# A nanobody against chorismate mutase, mutation by mutation

Our target is chorismate mutase: MTKAIRGAVQFAADDKEKIKDRVQFLLERLLDENSLAESEIISLFFSTTNDLKSINPAAALRAGGRFADTPLFCAQEPDTEGAMPRVIRVLITCEHEMDKKDLIHIYLDGAEKLRPDLN

Our starting nanobody, numbered sequentially along the chain: QVQLVESGGGLVQAGGSLRLSCAASGSIISLYYLGWYRQAPGKQRELVAAIVRAGFTDYADSVKGRFTISRDNAKNTVYLQMNSLKPGDTAVYYCNLHRRRGPEVEDYWGQGTQVTVSS

Every structure and binding effect we discuss is a computed prediction, and none comes from a measurement.

## Phe56Lys

Under the Phe56Lys variant, interaction with the target is predicted to be disfavoured. The binder's Phe56, in CDR2, rests against Gln24, Phe25 and Glu28 on a target helix. With lysine there, the complex cannot be modelled reliably, perhaps because a flexible chain replaces a broad ring. The starting sequence remains our working design.

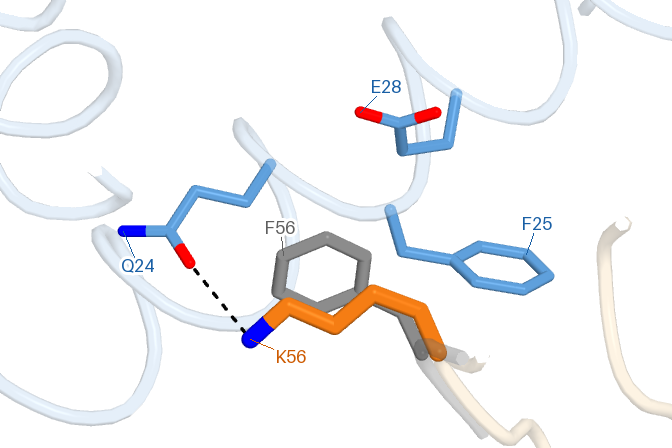
Phe56Lys, with the old side chain in gray, the new one in orange, and the target's Gln24, Phe25 and Glu28 in blue. Throughout, dashed lines are the polar contacts of just the one model drawn; some don't hold up in repeat predictions, and the text doesn't count them.

## Ser30Arg and Leu31Asp

Swapping in Ser30Arg and Leu31Asp is expected to leave the nanobody about as good a binder as before. Neither CDR1 position makes lasting contact with the target, before or after, which may be why two new charges matter so little. We keep neither.

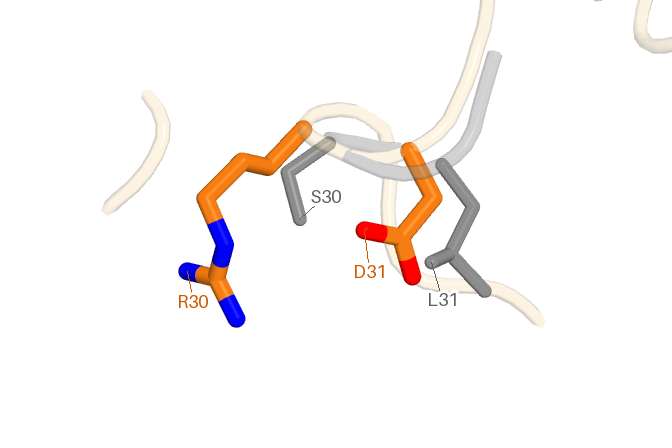
Ser30Arg and Leu31Asp, with no target residue near enough to draw.

## Asp58Glu and Arg101Asn

Now take Asp58Glu with Arg101Asn: predicted affinity falls sharply. The binder's Asp58, in CDR2, forms a salt bridge with the target's Arg22 and lies against its Phe25, while Arg101, in CDR3, only grazes the target's Ser35. The variant has no dependable binding arrangement. Glutamate keeps the charge but may be too long, though either mutation could be responsible. We drop both.

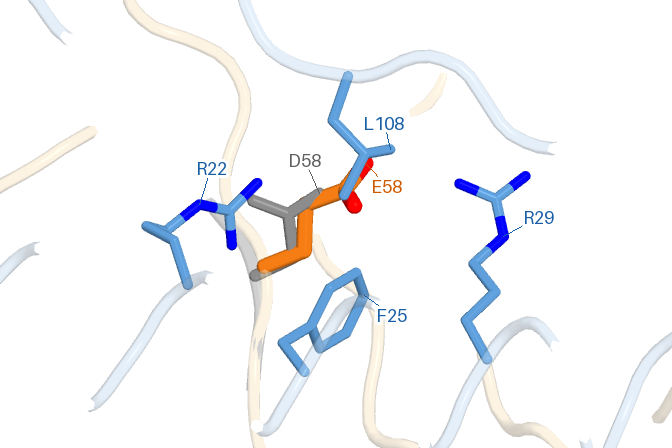
Asp58Glu beside the target's Arg22, Phe25, Arg29 and Leu108.

## Phe56Lys and Arg101His

With Phe56Lys and Arg101His together, the modelled interaction is favoured. The binder's Lys56 retains contact with the target's Phe25, and adds a salt bridge to Asp21 and a hydrogen bond to Gln24. His101 just brushes the target's Ser35, as arginine did.

Remember that lysine alone was a setback. Histidine therefore makes the difference when Lys56 is present, although its faint contact does not tell us why. This pair enters the working design.

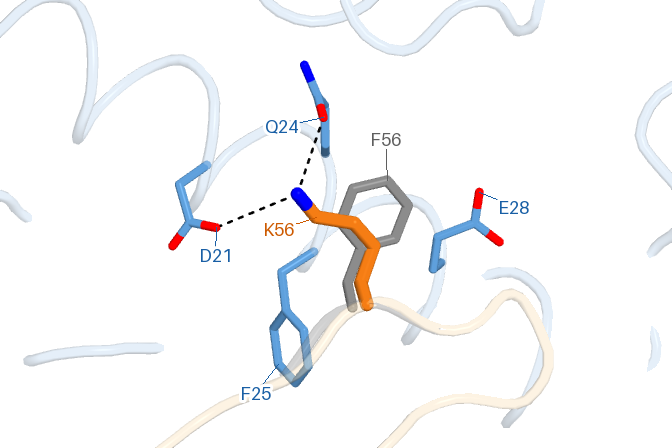
Phe56Lys beside the target's Asp21, Gln24, Phe25 and Glu28.

## Val52Ser

Swapping in Val52Ser should leave a much weaker binder, by prediction. Val52, in CDR2, nestles among the target's Phe25, Glu28 and Arg29, and with serine no convincing complex emerges. A small polar group is probably a poor substitute for a branched hydrocarbon against that ring and those side-chain stems. Valine stays.

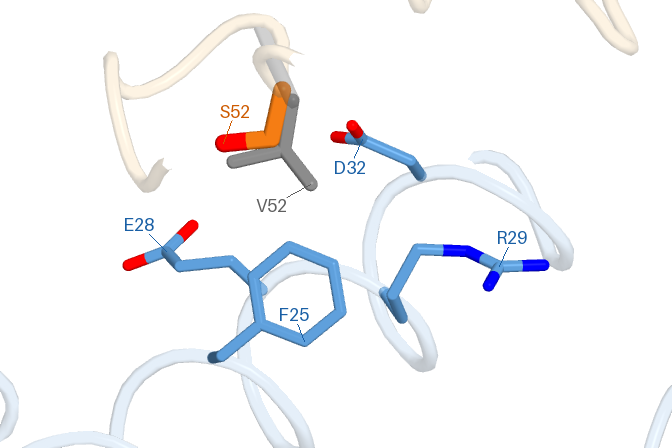
Val52Ser laid onto the earlier pose, with the target's Phe25, Glu28, Arg29 and Asp32.

## Lys56Glu and Gly102Ser

Consider Lys56Glu with Gly102Ser: computed affinity drops steeply, and the binder's placement becomes uncertain. Glutamate puts a negative charge where lysine paired with the target's Asp21, so repulsion is plausible. But the binder's Gly102, which skims the target's Met98, may also give CDR3 a flexibility that serine lacks. Neither mutation is kept.

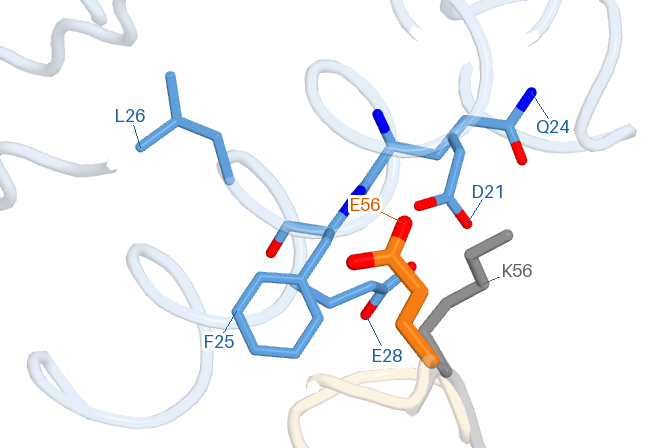
Lys56Glu laid onto the earlier pose, with the target's Asp21, Gln24, Phe25 and Glu28.

## Arg53Leu

Under Arg53Leu, interaction is predicted to be disfavoured. The binder's Arg53, in CDR2, meets the target's Asp32 through close contact, a backbone hydrogen bond and a salt bridge. Leucine preserves the contact and the backbone bond but cannot pair with the charge. That loss probably outweighs some new packing of the binder's Lys56 against the target's Gln24. We retain arginine.

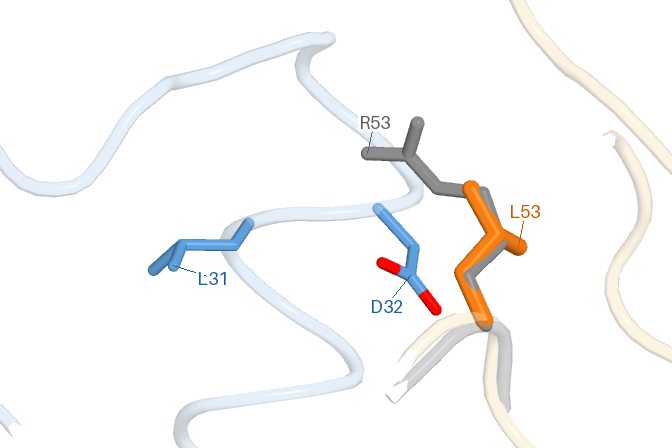
Arg53Leu beside the target's Leu31 and Asp32.

## Arg100Lys and Gly102Val

Swapping in Arg100Lys and Gly102Val is expected to make a far weaker binder, with no trustworthy pose. Arg100, in CDR3, lies against the target's Glu33 and Ile104, forms a salt bridge with that glutamate, and makes a backbone hydrogen bond with the target's Ser35. Lysine keeps the charge but lacks arginine's flat guanidinium group. Valine may also strain the loop where glycine sat near the target's Met98. We cannot separate these effects, and keep neither mutation.

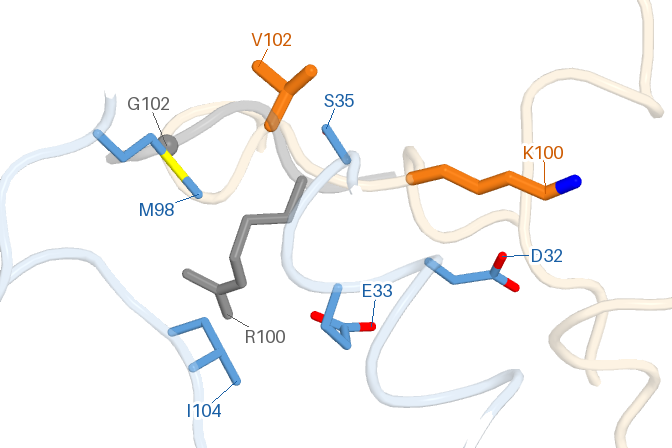
Arg100Lys and Gly102Val laid onto the earlier pose, with the target's Glu33, Ser35, Met98 and Ile104.

## His98Ala and Pro103Gln

Look at His98Ala with Pro103Gln: predicted affinity is greatly reduced. In CDR3, His98 touches and hydrogen-bonds to the target's Glu33, and Pro103 leans on the target's Asp102. Alanine cannot make that side-chain bond, and glutamine lacks proline's rigidity. Either could explain why the model finds no reliable complex. The working design is unchanged.

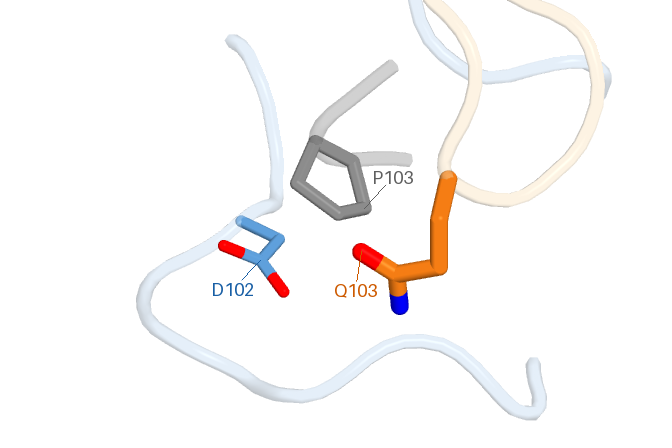
Pro103Gln laid onto the earlier pose, with the target's Asp102.

## Ala54Arg and Lys56Arg

Under Ala54Arg and Lys56Arg, the computed interaction is strongly disfavoured, and the pose is in doubt. The binder's Ala54, in CDR2, sits against the target's Glu28, and Lys56 reaches its Asp21. Arginines sound attractive near those acids, but they need room. They may crowd the helix or each other, and we discard both.

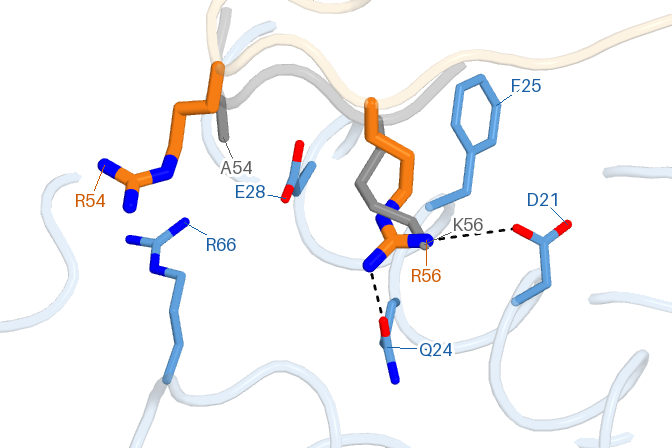
Lys56Arg and Ala54Arg beside the target's Asp21, Gln24, Phe25, Glu28 and Arg66.

## Lys56Ser

Swapping in Lys56Ser leaves what is predicted to be a much weaker binder. Lysine engages the target's Asp21, Gln24 and Phe25, whereas serine loses those contacts and only glances off its Glu28. This mutation comes alone, so we can assign the loss to it, and short reach is a likely reason. We do not adopt it.

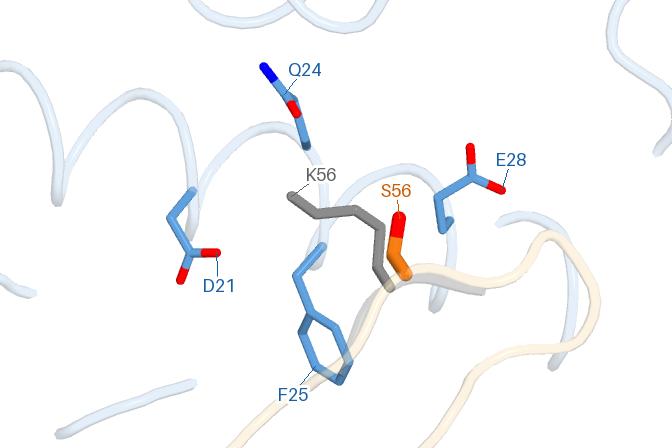
Lys56Ser beside the target's Asp21, Gln24, Phe25 and Glu28.

## Val52Met and Arg100Ser

Take Val52Met with Arg100Ser: modelled affinity falls a long way, and no credible complex forms. Methionine is hydrophobic, but may be too long for valine's niche among the target's Phe25, Glu28 and Arg29. Serine gives up arginine's charge pairing with the target's Glu33 and its reach to Ile104. Either change could be enough, and both are dropped.

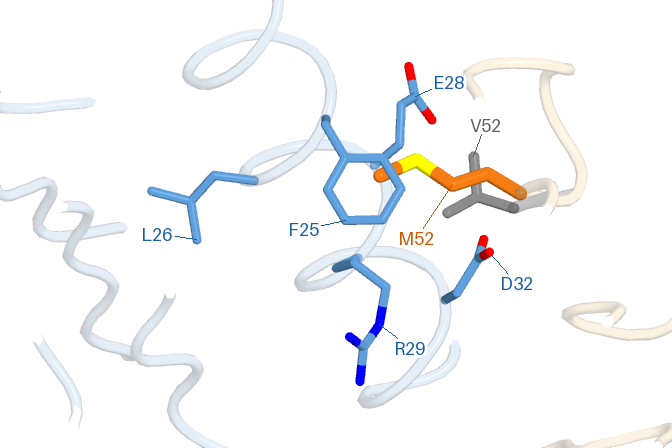
Val52Met laid onto the earlier pose, with the target's Phe25, Glu28, Arg29 and Asp32.

## Arg100Leu and Pro103Asn

With Arg100Leu and Pro103Asn, interaction is expected to be heavily disfavoured. Leucine could in principle rest against the target's Ile104, but offers no charge to its Glu33. Asparagine removes the proline ring that meets the target's Asp102. With no dependable pose, these remain possible explanations only. We keep the working design.

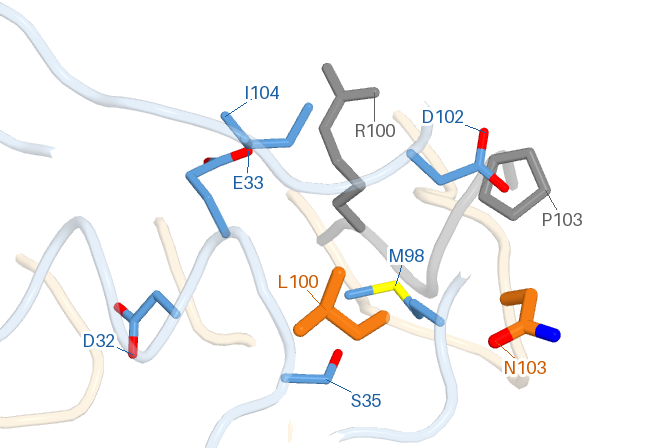
Arg100Leu and Pro103Asn laid onto the earlier pose, with the target's Glu33, Ser35, Asp102 and Ile104.

## His98Asn and Arg100Trp

Swapping in His98Asn and Arg100Trp gives a far weaker binder in the prediction, and one that cannot be placed with assurance. Both original residues engage the target's Glu33. Asparagine may fall short of histidine's hydrogen bond, and bulky, neutral tryptophan cannot replace the salt bridge. Neither is carried forward.

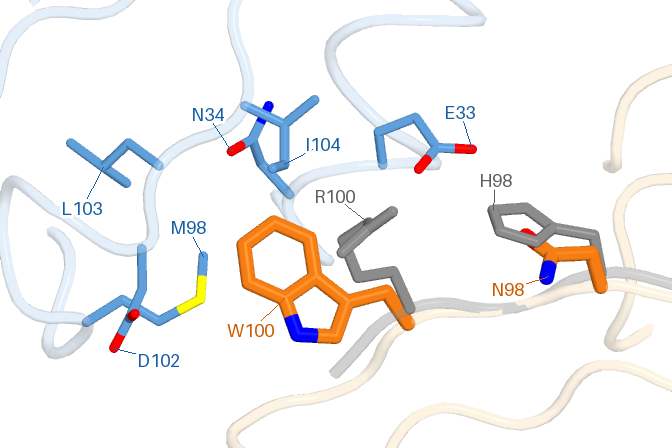
Arg100Trp and His98Asn laid onto the earlier pose, with the target's Glu33, Met98, Asp102 and Ile104.

## Val52Ala and Ala54Arg

Consider Val52Ala with Ala54Arg: computed affinity is much lower, and the binding arrangement is unresolved. Alanine removes some of valine's bulk from beside the target's Phe25, Glu28 and Arg29, while arginine adds bulk against that same glutamate. A cavity, crowding or both could be at work. We leave these out.

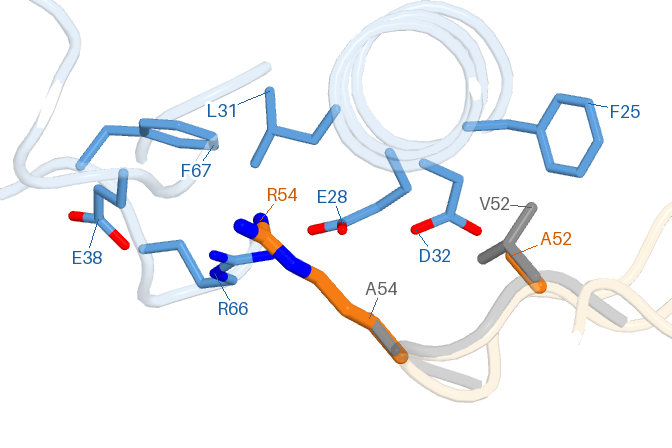
Ala54Arg and Val52Ala laid onto the earlier pose, with the target's Phe25, Glu28, Asp32 and Arg66.

## His98Arg

Under His98Arg, the predicted interaction is strongly disfavoured. The binder's new Arg98 replaces histidine's hydrogen bond to the target's Glu33 with a salt bridge, but also comes near the target's positive Arg29. Meanwhile the binder's Arg100 loses its own salt bridge to Glu33, instead bonding to that residue's backbone and touching the target's Asn34 and Met98. So the new charge seems to displace an existing pairing while adding repulsion. Histidine stays.

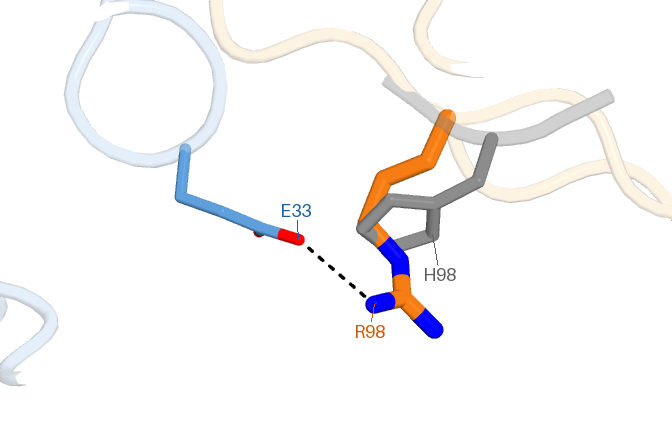
His98Arg beside the target's Glu33.

## Ile28Asp and Glu104Ile

Swapping in Ile28Asp and Glu104Ile is predicted to make a stronger binder. Neither the binder's position 28, in CDR1, nor its position 104, in CDR3, holds a steady contact with the target, before or after. What does appear is a hydrogen bond from the binder's His101 to the target's Ser35. An indirect effect on loop shape is possible, but we cannot credit either mutation alone. Both join the working design.

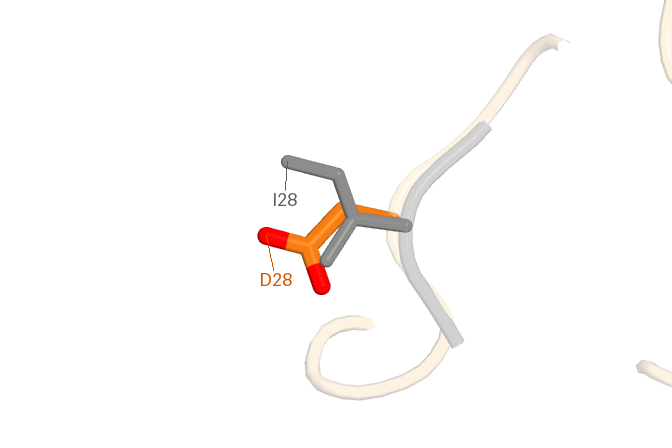
Ile28Asp, with no target residue near enough to draw.

## His98Lys and Pro103Asn

Now His98Lys with Pro103Asn: expected affinity drops sharply. Lysine loses histidine's hydrogen bond to the target's Glu33 and finds no stable partner, while asparagine scarcely reaches the target's Asp102, where proline rested. The binder's His101 also loses its bond to the target's Ser35, and its Asp58 comes near the target's like-charged Asp109. The binder's Arg100 gains contact with the target's Met98 and the backbone of Asp102, apparently without compensating. We keep neither mutation.

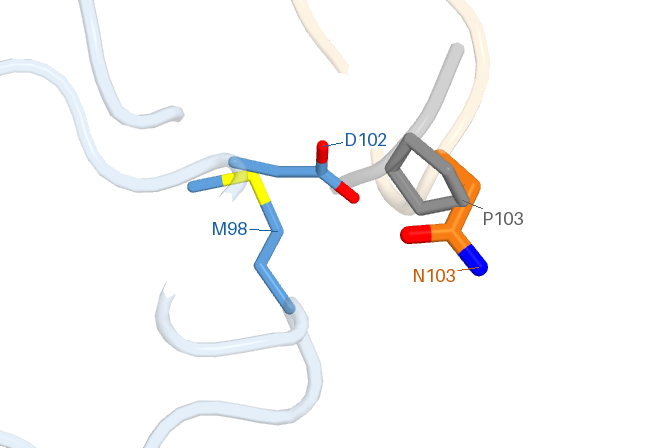
Pro103Asn, with the old binder laid onto the new pose, beside the target's Met98 and Asp102.

## Lys56Gln

Under Lys56Gln, the modelled interaction is favoured. The binder gives up lysine's salt bridge to the target's Asp21 and hydrogen bond to Gln24, and glutamine instead lies against the target's Gln24 and Phe25. So that salt bridge is dispensable here. Glutamine may supply the packing that serine lacked without the cost of partly burying a charge. It enters the working design.

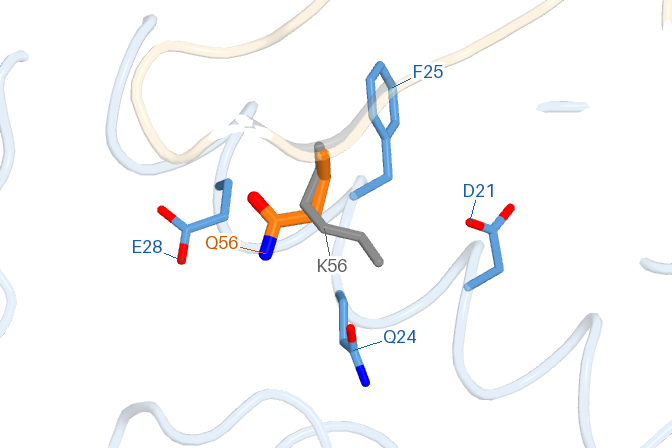
Lys56Gln beside the target's Asp21, Gln24, Phe25 and Glu28.

## What this target wants from a binder

Our best design carries Ile28Asp, Phe56Gln, Arg101His and Glu104Ile. It is predicted to bind far better than the start, with a confidently modelled interface.

Here is its sequence: QVQLVESGGGLVQAGGSLRLSCAASGSDISLYYLGWYRQAPGKQRELVAAIVRAGQTDYADSVKGRFTISRDNAKNTVYLQMNSLKPGDTAVYYCNLHRRHGPIVEDYWGQGTQVTVSS

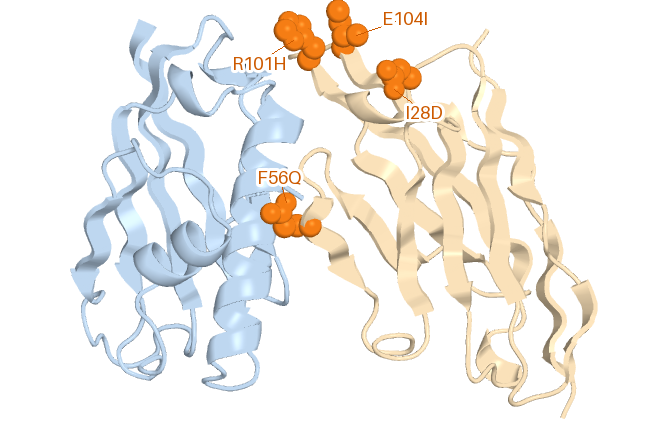
The whole final complex, with the target in pale blue, the binder in pale orange, and side chains that differ from the start as orange spheres.

Along the target's helical surface from Arg22 to Asp32, the predictions favor a close fit from CDR2. At binder position 52 they favor compact, hydrophobic valine, and at 56 a side chain long enough to lie against the target's Gln24 and Phe25, with neutral glutamine preferred to lysine, and lysine to serine. The binder's Arg53 supplies positive charge for the target's Asp32. Its Asp58 pairs with the target's Arg22, and its small Ala54 fits against Glu28, though those binder positions change only alongside others. The binder's Tyr33 rests on the target's Arg29 and is untested.

In CDR3, the predictions favor a hydrogen-bonding histidine at 98 and arginine at 100, both facing the target's Glu33. They also favor keeping His101 by the target's Ser35, along with the binder's Gly102 and Pro103. Our evidence for positions 100 to 103 comes from paired mutations, so it is less direct.

They disfavor serine at binder positions 52 and 56, leucine at 53, and a long positive side chain at 98. Above all, the predictions favor judging a charge by its surroundings: here one design gains a salt bridge and does worse, while another gives one up and does better.